Scientist: The target is the DNA-binding protein H-NS-like C-terminal domain-containing protein from Alphaproteobacteria: MASNVNQIEKLDMDELLSLKEEVDTRIQQLAKSELDTLQQKMDRLKSLAGDRKTGQRKDAGTKAPAKFADPVSGKTWSGRGMTPVWLREYEAEGKSREDYAIK

The starting nanobody, numbered sequentially like the target, is: QVQLQESGGGLVQAGGSLRLSCTTSGLDLSLYVVSWFRQAPGEEREFVGAIDVVDDITDYADSVKGRFTISRDNAKNTFYLQMNSLKTEDTAVYYCAAVDRDGDTWSDYYDYWGQGTQVTVSS

The two are predicted to dock like this:
């Protein structure tokens, strides 16, 4: 990696804008790579710890369809059982669960 | 390695009380809800109740609401199921189980299960 920081005051406007775009792109690439690595480590640790699903909660019918969704994480909830943490947190902020209802 | 182990089961007369324990090890309680299930011979497993220890919130099946209480030992990773006013239909193997706090306790598969403890309620 060139030592462009030591010469930043010598760059004209066009060069500075190009450098900024290059830096922003690299930061996005590194952030995506780091997130992927963390996810893989989490999956591996869960596997090594013996994490596995062994059963299903009993009910009389088919799996209930999702009624609510978190727009940030994409997680969903059927509206049955204990309210998931992501929705409880929104409600603690004063938001209505109807704002997260799936149409 | 996550392990859940139930204890405290036994024989009790109808109208009596019994307290079950679920000792957890390796379970990250900041990420998981702990639930109790039961299964009578020849029947499917039935949800009894659940506790989220971070927010200290509980949920119970209608068949046990008002008679059963879930609590925890603040000093240990141990959960209790206090069963009062027991009926013969409460006879079952009782299991503790764990599922993600961001998950759906109704629709998701549970990640971890104990081996169960027998409760027998005689008339």
């Amino acid at each position: 990696m060139a030592s462009n920081v030591n010469q930043i005051e010598k760059l004209d406007m066009d060069e500075l804008l190009s450098l900024k775009e290059e830096v922003d792109t690299r930061i996005q690439q590194l952030a995506k790579s780091e997130l992927d690595t963390l996810q893989q480590k989490m999956d591996r640790l869960k596997s090594l710890a013996g994490d596995r699903k062994t059963g299903q909660r009993k009910d009389a019918g088919t799996k209930a369809p999702a009624k609510f969704a978190d727009p940030v994480s994409g997680k969903t909830w059927s509206g049955r059982g204990m309210t998931p943490v992501w929705l409880r947190e929104y409600e603690a902020e004063g938001k209505s669960r109807e704002d997260y209802a799936i149409k | 390695q996550v392990q859940l182990q139930e204890s405290g089961g036994g024989l009790v007369q109808a109208g009596g009380s019994l307290r079950l324990s679920c000792t957890t090890s390796g379970l990250d309680l900041s990420l998981y809800v702990v639930s109790w299930f039961r299964q009578a011979p020849g029947e499917e497993r039935e949800f009894v109740g659940a506790i989220d220890v971070v927010d200290d919130i509980t949920d119970y099946a209608d068949s046990v609401k008002g008679r059963f209480t879930i609590s925890r030992d603040n000093a240990k990773n141990t959960f209790y199921l206090q069963m009062n006013s027991l009926k013969t239909e409460d006879t079952a193997v009782y299991y503790c189980a764990a599922v993600d706090r961001d998950g759906d306790t109704w629709s998701d598969y549970y990640d971890y299960w104990g081996q169960g403890t027998q409760v027998t309620v005689s008339s």

Colleague: Every structure and effect on binding here is a computer prediction, not a measurement.

Scientist: Is W106F, in the binder's CDR3, bad news for binding?

Colleague: No, it's predicted to be good news, and this mutant becomes the running best. The tryptophan lies against target D59 and R80. With phenylalanine the pose shifts: the ring keeps R80 and meets T62 and A64, while its backbone hydrogen-bonds to T62's. Binder Y109 also gains target A60. The smaller ring may settle more easily between these loops.

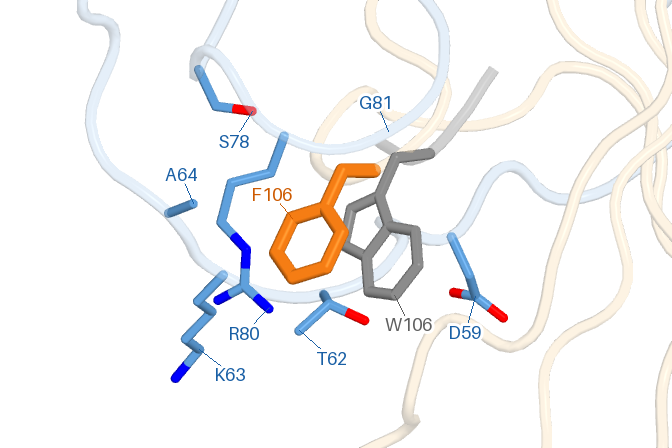
W106F near target D59, T62, A64 and R80, with the old side chain gray, the new one orange and target residues blue. Only one of the repeated predictions is pictured each time, with dashes for its possible hydrogen bonds; the text follows the consensus of the predictions, so the two can differ.

Scientist: Tell me if D59R in CDR2, with V99I and D108G in CDR3, compromises binding.

Colleague: It doesn't; predicted binding is far stronger, and all three replacements enter the running best. R59 keeps the aspartate's contacts with target G81 and M82 and adds a hydrogen bond to G81's backbone, plausibly through its longer reach. Position 99 has no steady contact either way, and 108 keeps its backbone bond to target G61. No single replacement can take the credit.

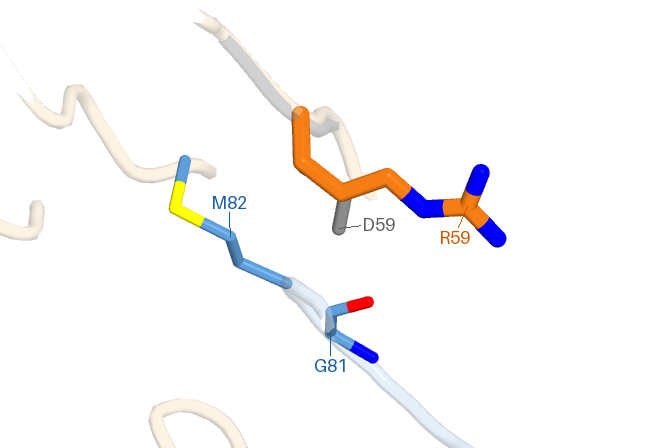
D59R beside target G81 and M82, with the old binder overlaid on the new pose.

Scientist: Is combining G26E in CDR1, D52N in CDR2 and R101T in CDR3 harmful or helpful?

Colleague: Very harmful, the prediction says. Position 26 loses its backbone hydrogen bond to target Q40, and neutral N52 still touches target M82 but gives up the salt bridge to R88. T101 keeps its contacts with target V85 and removes a positive charge near R88, yet any relief seems outweighed. Binder V2 and I57 lose contacts too.

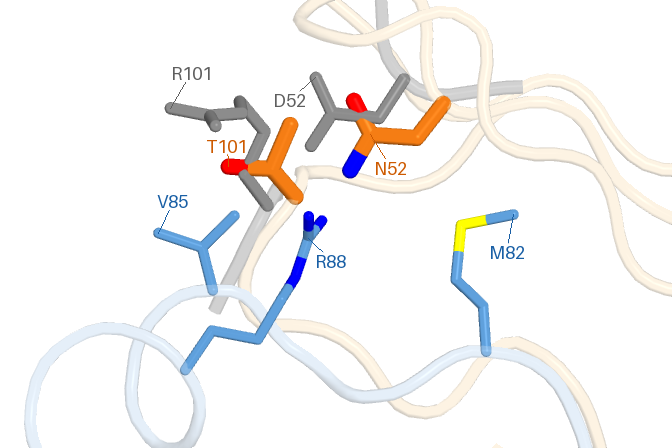
R101T and D52N with target M82, V85 and R88.

Scientist: Does Y109P, in CDR3, reduce the binder's affinity for the target?

Colleague: No, predicted affinity stays about level, so the running best is unchanged. The tyrosine rests on target A60, whereas proline rests on K58, and binder S107 and W113 pick up contacts with target G61. The aromatic ring seems dispensable here.

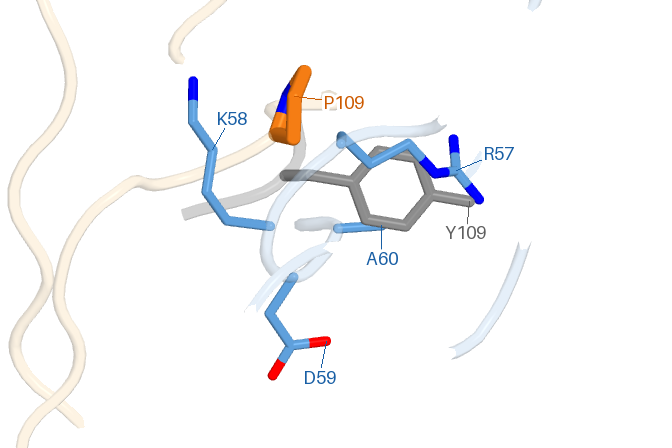
Y109P along target R57, K58, D59 and A60.

Scientist: Would D104F, G108Y and Y110Q, all in CDR3, likely compromise the binder's hold?

Colleague: Yes, the predicted hold is far weaker, with no reliable placement on the target. In the running best, D104 sits against target W77 and hydrogen-bonds to S78's side chain and backbone, which a phenyl ring cannot do. Binder G108 and Y110 make backbone bonds to target G61 and D59, and the new side chains might disturb that pairing.

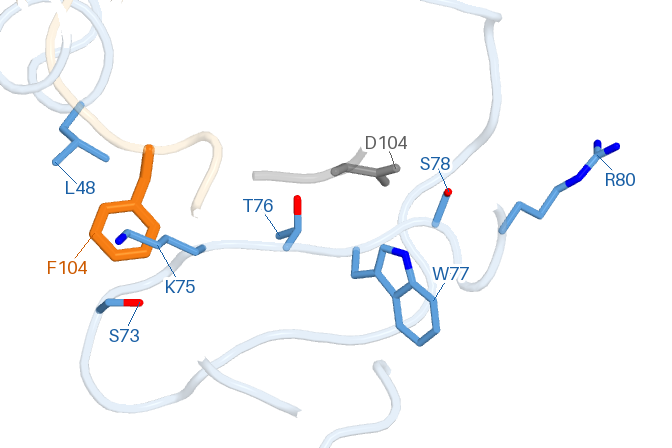
D104F near target W77, S78 and R80, with the mutant overlaid on the earlier pose.

Scientist: Will T105Y, also in CDR3, let the binder engage the target more strongly?

Colleague: No, much less strongly in the prediction, which finds no convincing complex. The threonine nestles against target M82 and hydrogen-bonds to its backbone. Tyrosine also has a hydroxyl, but at the end of a large ring, probably too far out to make that bond.

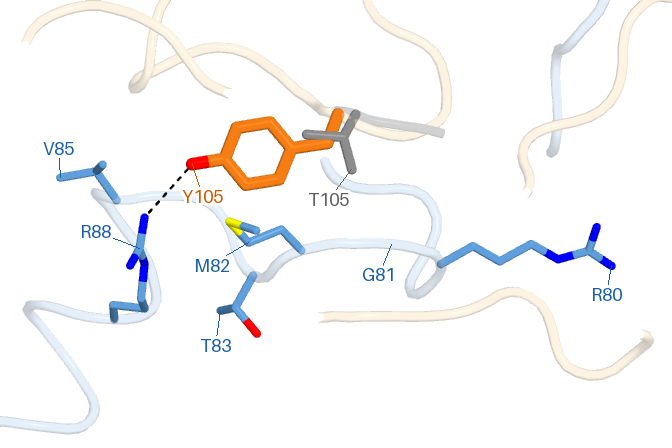
T105Y among target R80, G81, M82 and V85.

Scientist: May I ask whether I57Y, in CDR2, is bad news for binding?

Colleague: Yes, it's predicted to be bad news. Both side chains touch target M82 and R88. Elsewhere, binder R45 and F106 rearrange their hydrogen bonds, and binder D104 stops pressing against target S78. The contacts don't clearly explain the decline, though the extra bulk may nudge the fit.

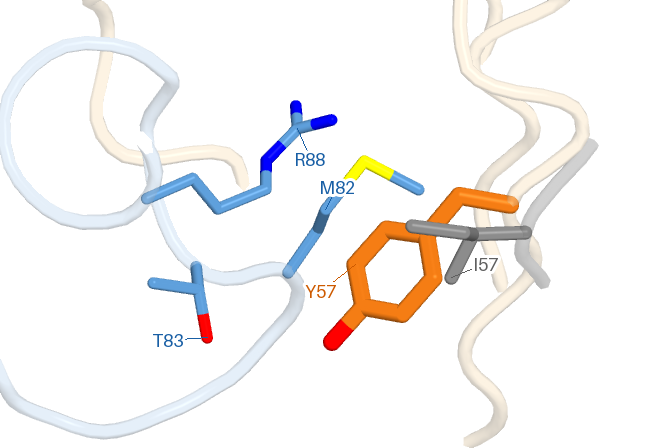
I57Y beside target M82, T83 and R88.

Scientist: Tell me if G108D, Y109E and D111T in CDR3 compromise binding.

Colleague: Yes, predicted binding is badly compromised, and the pose moves. Position 108 trades its backbone bond to target G61 for a graze with K63, 109 loses target A60, and 111 loses its faint contacts with target S47 and K58. Binder V2 and G26 also leave target Q40. The new acids form no salt bridges despite the lysines nearby.

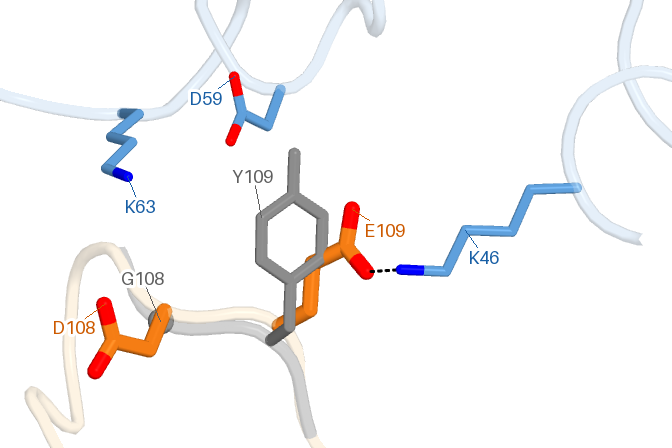
Y109E and G108D with target K46, D59 and K63, the old binder overlaid on the new pose.

Scientist: Is F106I, in CDR3, harmful or helpful?

Colleague: Very harmful, going by the prediction. Isoleucine touches target T62, R80 and G81, but loses A64 and the backbone bond to T62. Binder F47 also comes away from target G81, and binder T105 no longer leans on target M82. Hydrophobicity alone seems insufficient; a branched chain probably fills this space less well than a flat ring.

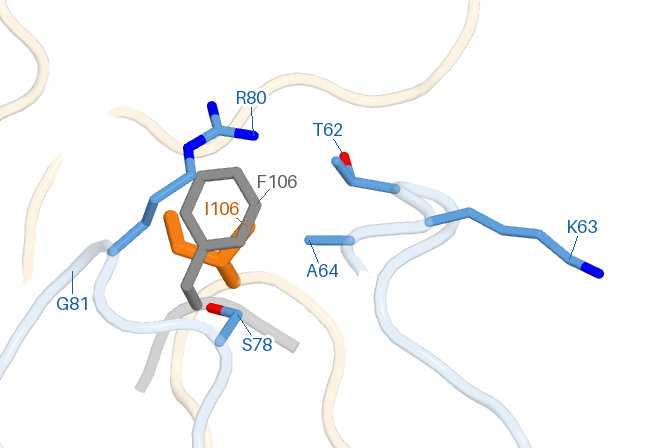
F106I among target T62, A64, R80 and G81.

Scientist: Does G26L, in CDR1, reduce affinity?

Colleague: Yes, it sharply reduces predicted affinity. The glycine's backbone bond to target Q40 disappears, as it does with glutamate, and leucine makes no lasting contact. Binder V2 loses Q40 as well, and binder I57 loses target M82. Glycine may permit a backbone shape or close approach that larger residues hinder.

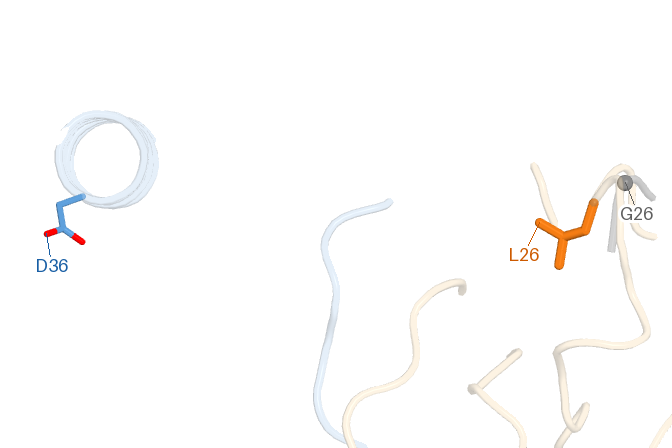
G26L with target D36.

Scientist: Would D100Y, T105V and Y109I in CDR3 likely compromise the binder's hold?

Colleague: Yes, the modelled hold is far weaker, and no dependable pose emerges. Tyrosine cannot keep D100's salt bridge with target R44. Valine matches threonine's shape but lacks a hydroxyl to offer target M82's backbone, while isoleucine replaces the ring resting on target A60. Lost polar bonds are a plausible cause, though the replacements can't be separated.

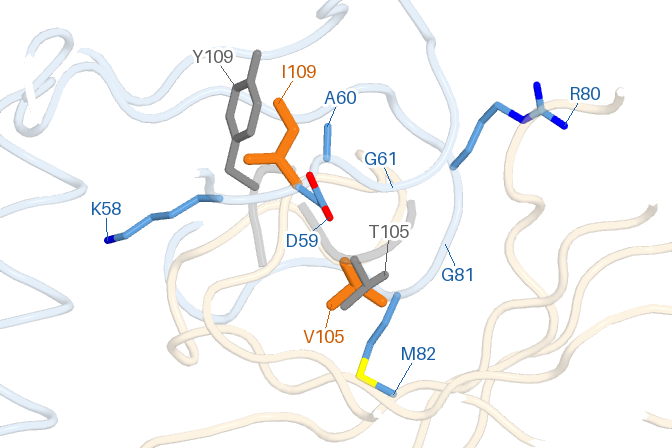
Y109I and T105V near target A60 and M82, with the mutant overlaid on the earlier pose.

Scientist: Will L27R, in CDR1, let the binder engage more strongly?

Colleague: No, predicted engagement is far weaker, and the binder's position becomes uncertain. The leucine only brushes target Q40, so its contacts don't explain this. It may support CDR1's own shape, a job poorly suited to a charged arginine.

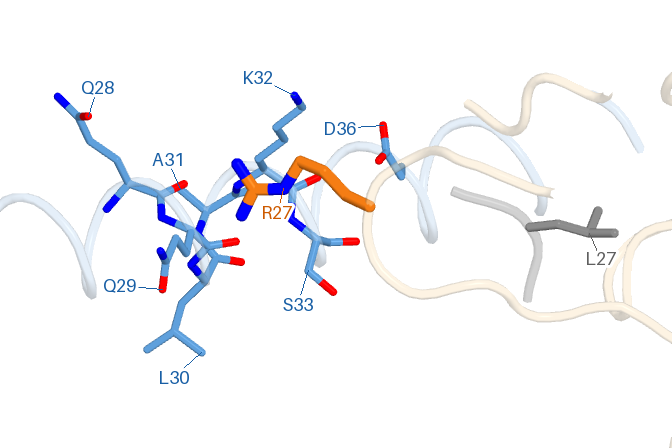
L27R near target K32, S33 and D36, with the mutant overlaid on the earlier pose.

Scientist: And is Y32S, in the same loop, bad news for binding?

Colleague: Yes, very bad news in the prediction, with no trustworthy complex. The tyrosine lies against Q40 on a target helix. Serine keeps a hydroxyl but removes the broad ring, probably leaving too little surface to meet that helix.

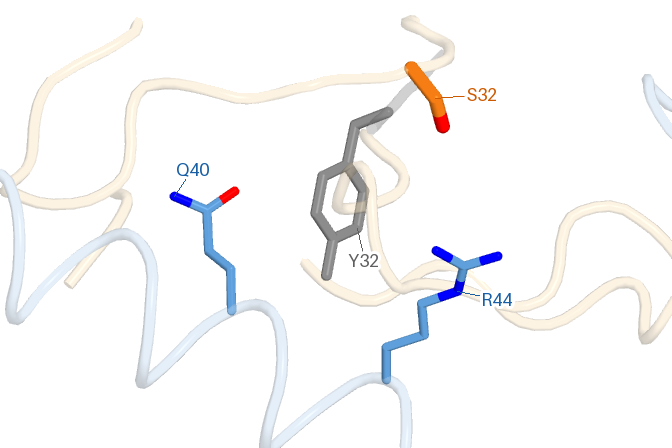
Y32S beside target Q40 and R44, with the mutant overlaid on the earlier pose.

Scientist: Tell me if G26Y in CDR1, with D100W and T105I in CDR3, compromises binding.

Colleague: Yes, predicted binding suffers greatly, and the binder finds no credible placement. The original residues all make polar links to the target: G26 to Q40, D100 to R44 and T105 to M82. Each gives way to a bulkier, more hydrophobic residue, so crowding and lost bonds could both contribute.

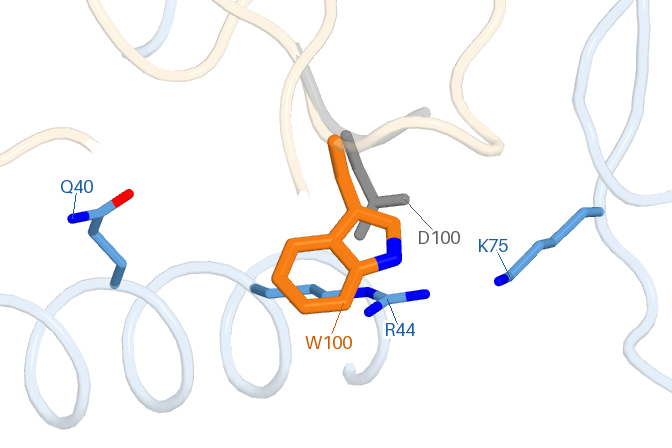
D100W near target Q40, R44 and K75, with the mutant overlaid on the earlier pose.

Scientist: Is F106R, in CDR3, harmful or helpful?

Colleague: It's predicted to be very harmful. Of the phenylalanine's target partners, arginine keeps only R80, losing T62 and A64, and binder D104 eases off target S78. Two positive charges now sit close together, so repulsion probably adds to the cost of losing the ring.

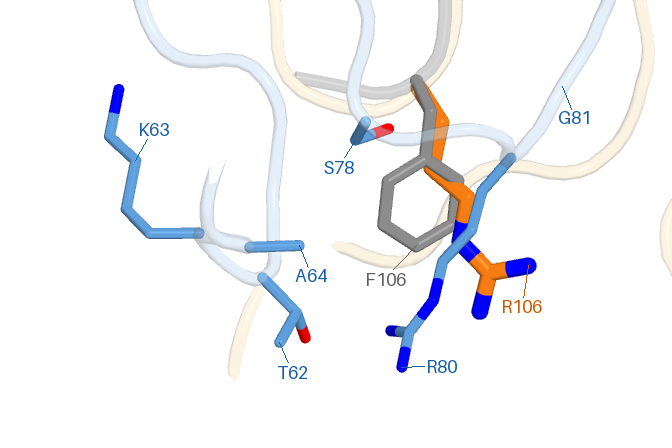
F106R among target T62, K63, A64 and R80.

Scientist: Do V33M in CDR1, D55Q in CDR2 and F106L in CDR3 together reduce affinity?

Colleague: Yes, computed affinity falls steeply. M33 still touches target M82, and binder A50 joins it. Q55 turns a salt bridge with target R88 into a hydrogen bond and side-chain contact. L106 keeps target T62 and R80 but, like isoleucine, loses A64 and the backbone bond. Either the missing charge or the missing ring could matter.

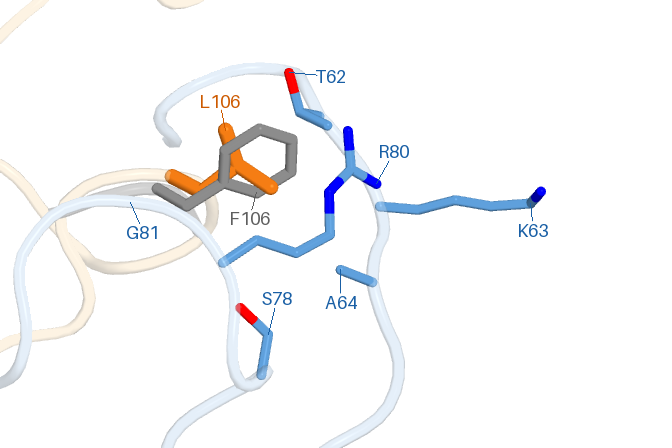
F106L among target T62, A64, R80 and G81.

Scientist: Would I57V in CDR2, with D104A and Y109V in CDR3, likely compromise the binder's hold?

Colleague: Yes, the predicted hold is much poorer, with no pose to rely on. All three side chains shrink: the one touching target M82 and R88, the one bonded to S78, and the one against A60. Since proline is tolerated at 109, I suspect the missing carboxylate at 104, but that replacement isn't isolated.

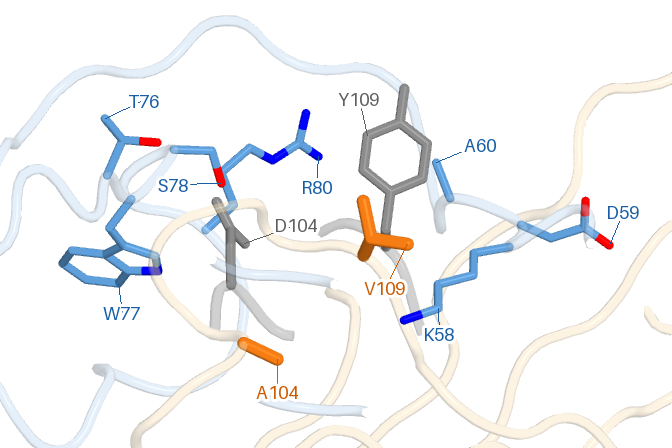
Y109V and D104A near target A60, W77 and S78, with the mutant overlaid on the earlier pose.

Scientist: Will T105A, F106G and Y109E in CDR3 let the binder engage more strongly?

Colleague: No, far less strongly, in a shifted predicted pose. A105 and G106 make no steady contacts, giving up target M82, T62, A64 and R80. E109 leaves target A60 for a salt bridge with K63, which apparently cannot make up for those losses.

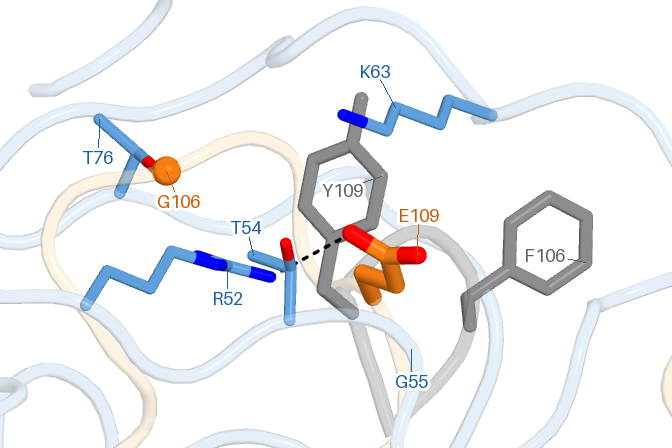
F106G and Y109E with target R52, T54 and K63, the old binder overlaid on the new pose.

Scientist: Which design is best overall?

Colleague: The one carrying D59R, V99I, F106 in place of tryptophan, and D108G. It is predicted to bind far better than the start, with moderate confidence in the interface. Its sequence is: QVQLQESGGGLVQAGGSLRLSCTTSGLDLSLYVVSWFRQAPGEEREFVGAIDVVDDITRYADSVKGRFTISRDNAKNTFYLQMNSLKTEDTAVYYCAAIDRDGDTFSGYYDYWGQGTQVTVSS

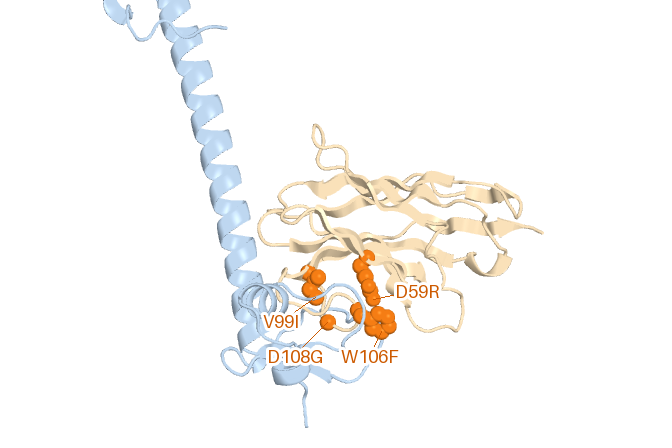
The final complex, with the target pale blue, the binder pale orange and side chains that differ from the start as orange spheres.

Scientist: What does this target want from a binder?

Colleague: The predictions favor a CDR3 fitted closely to the target's loops. Single replacements support phenylalanine at binder position 106, against target T62, A64 and R80, and threonine at 105 and isoleucine at 57, both beside target M82. They also support keeping G26, L27 and Y32 in CDR1, near target Q40.

With evidence only from combined replacements, they favor acids at binder positions 52 and 55 for target R88, at 100 for R44 and at 104 for S78, along with arginine at 59 reaching target G81 and glycine at 108 beside target G61. Position 109 tolerates proline.

They disfavor added bulk at 26, 57 and 105, aliphatic or positive side chains at 106, and giving up established hydrogen bonds and salt bridges for hydrophobic surface.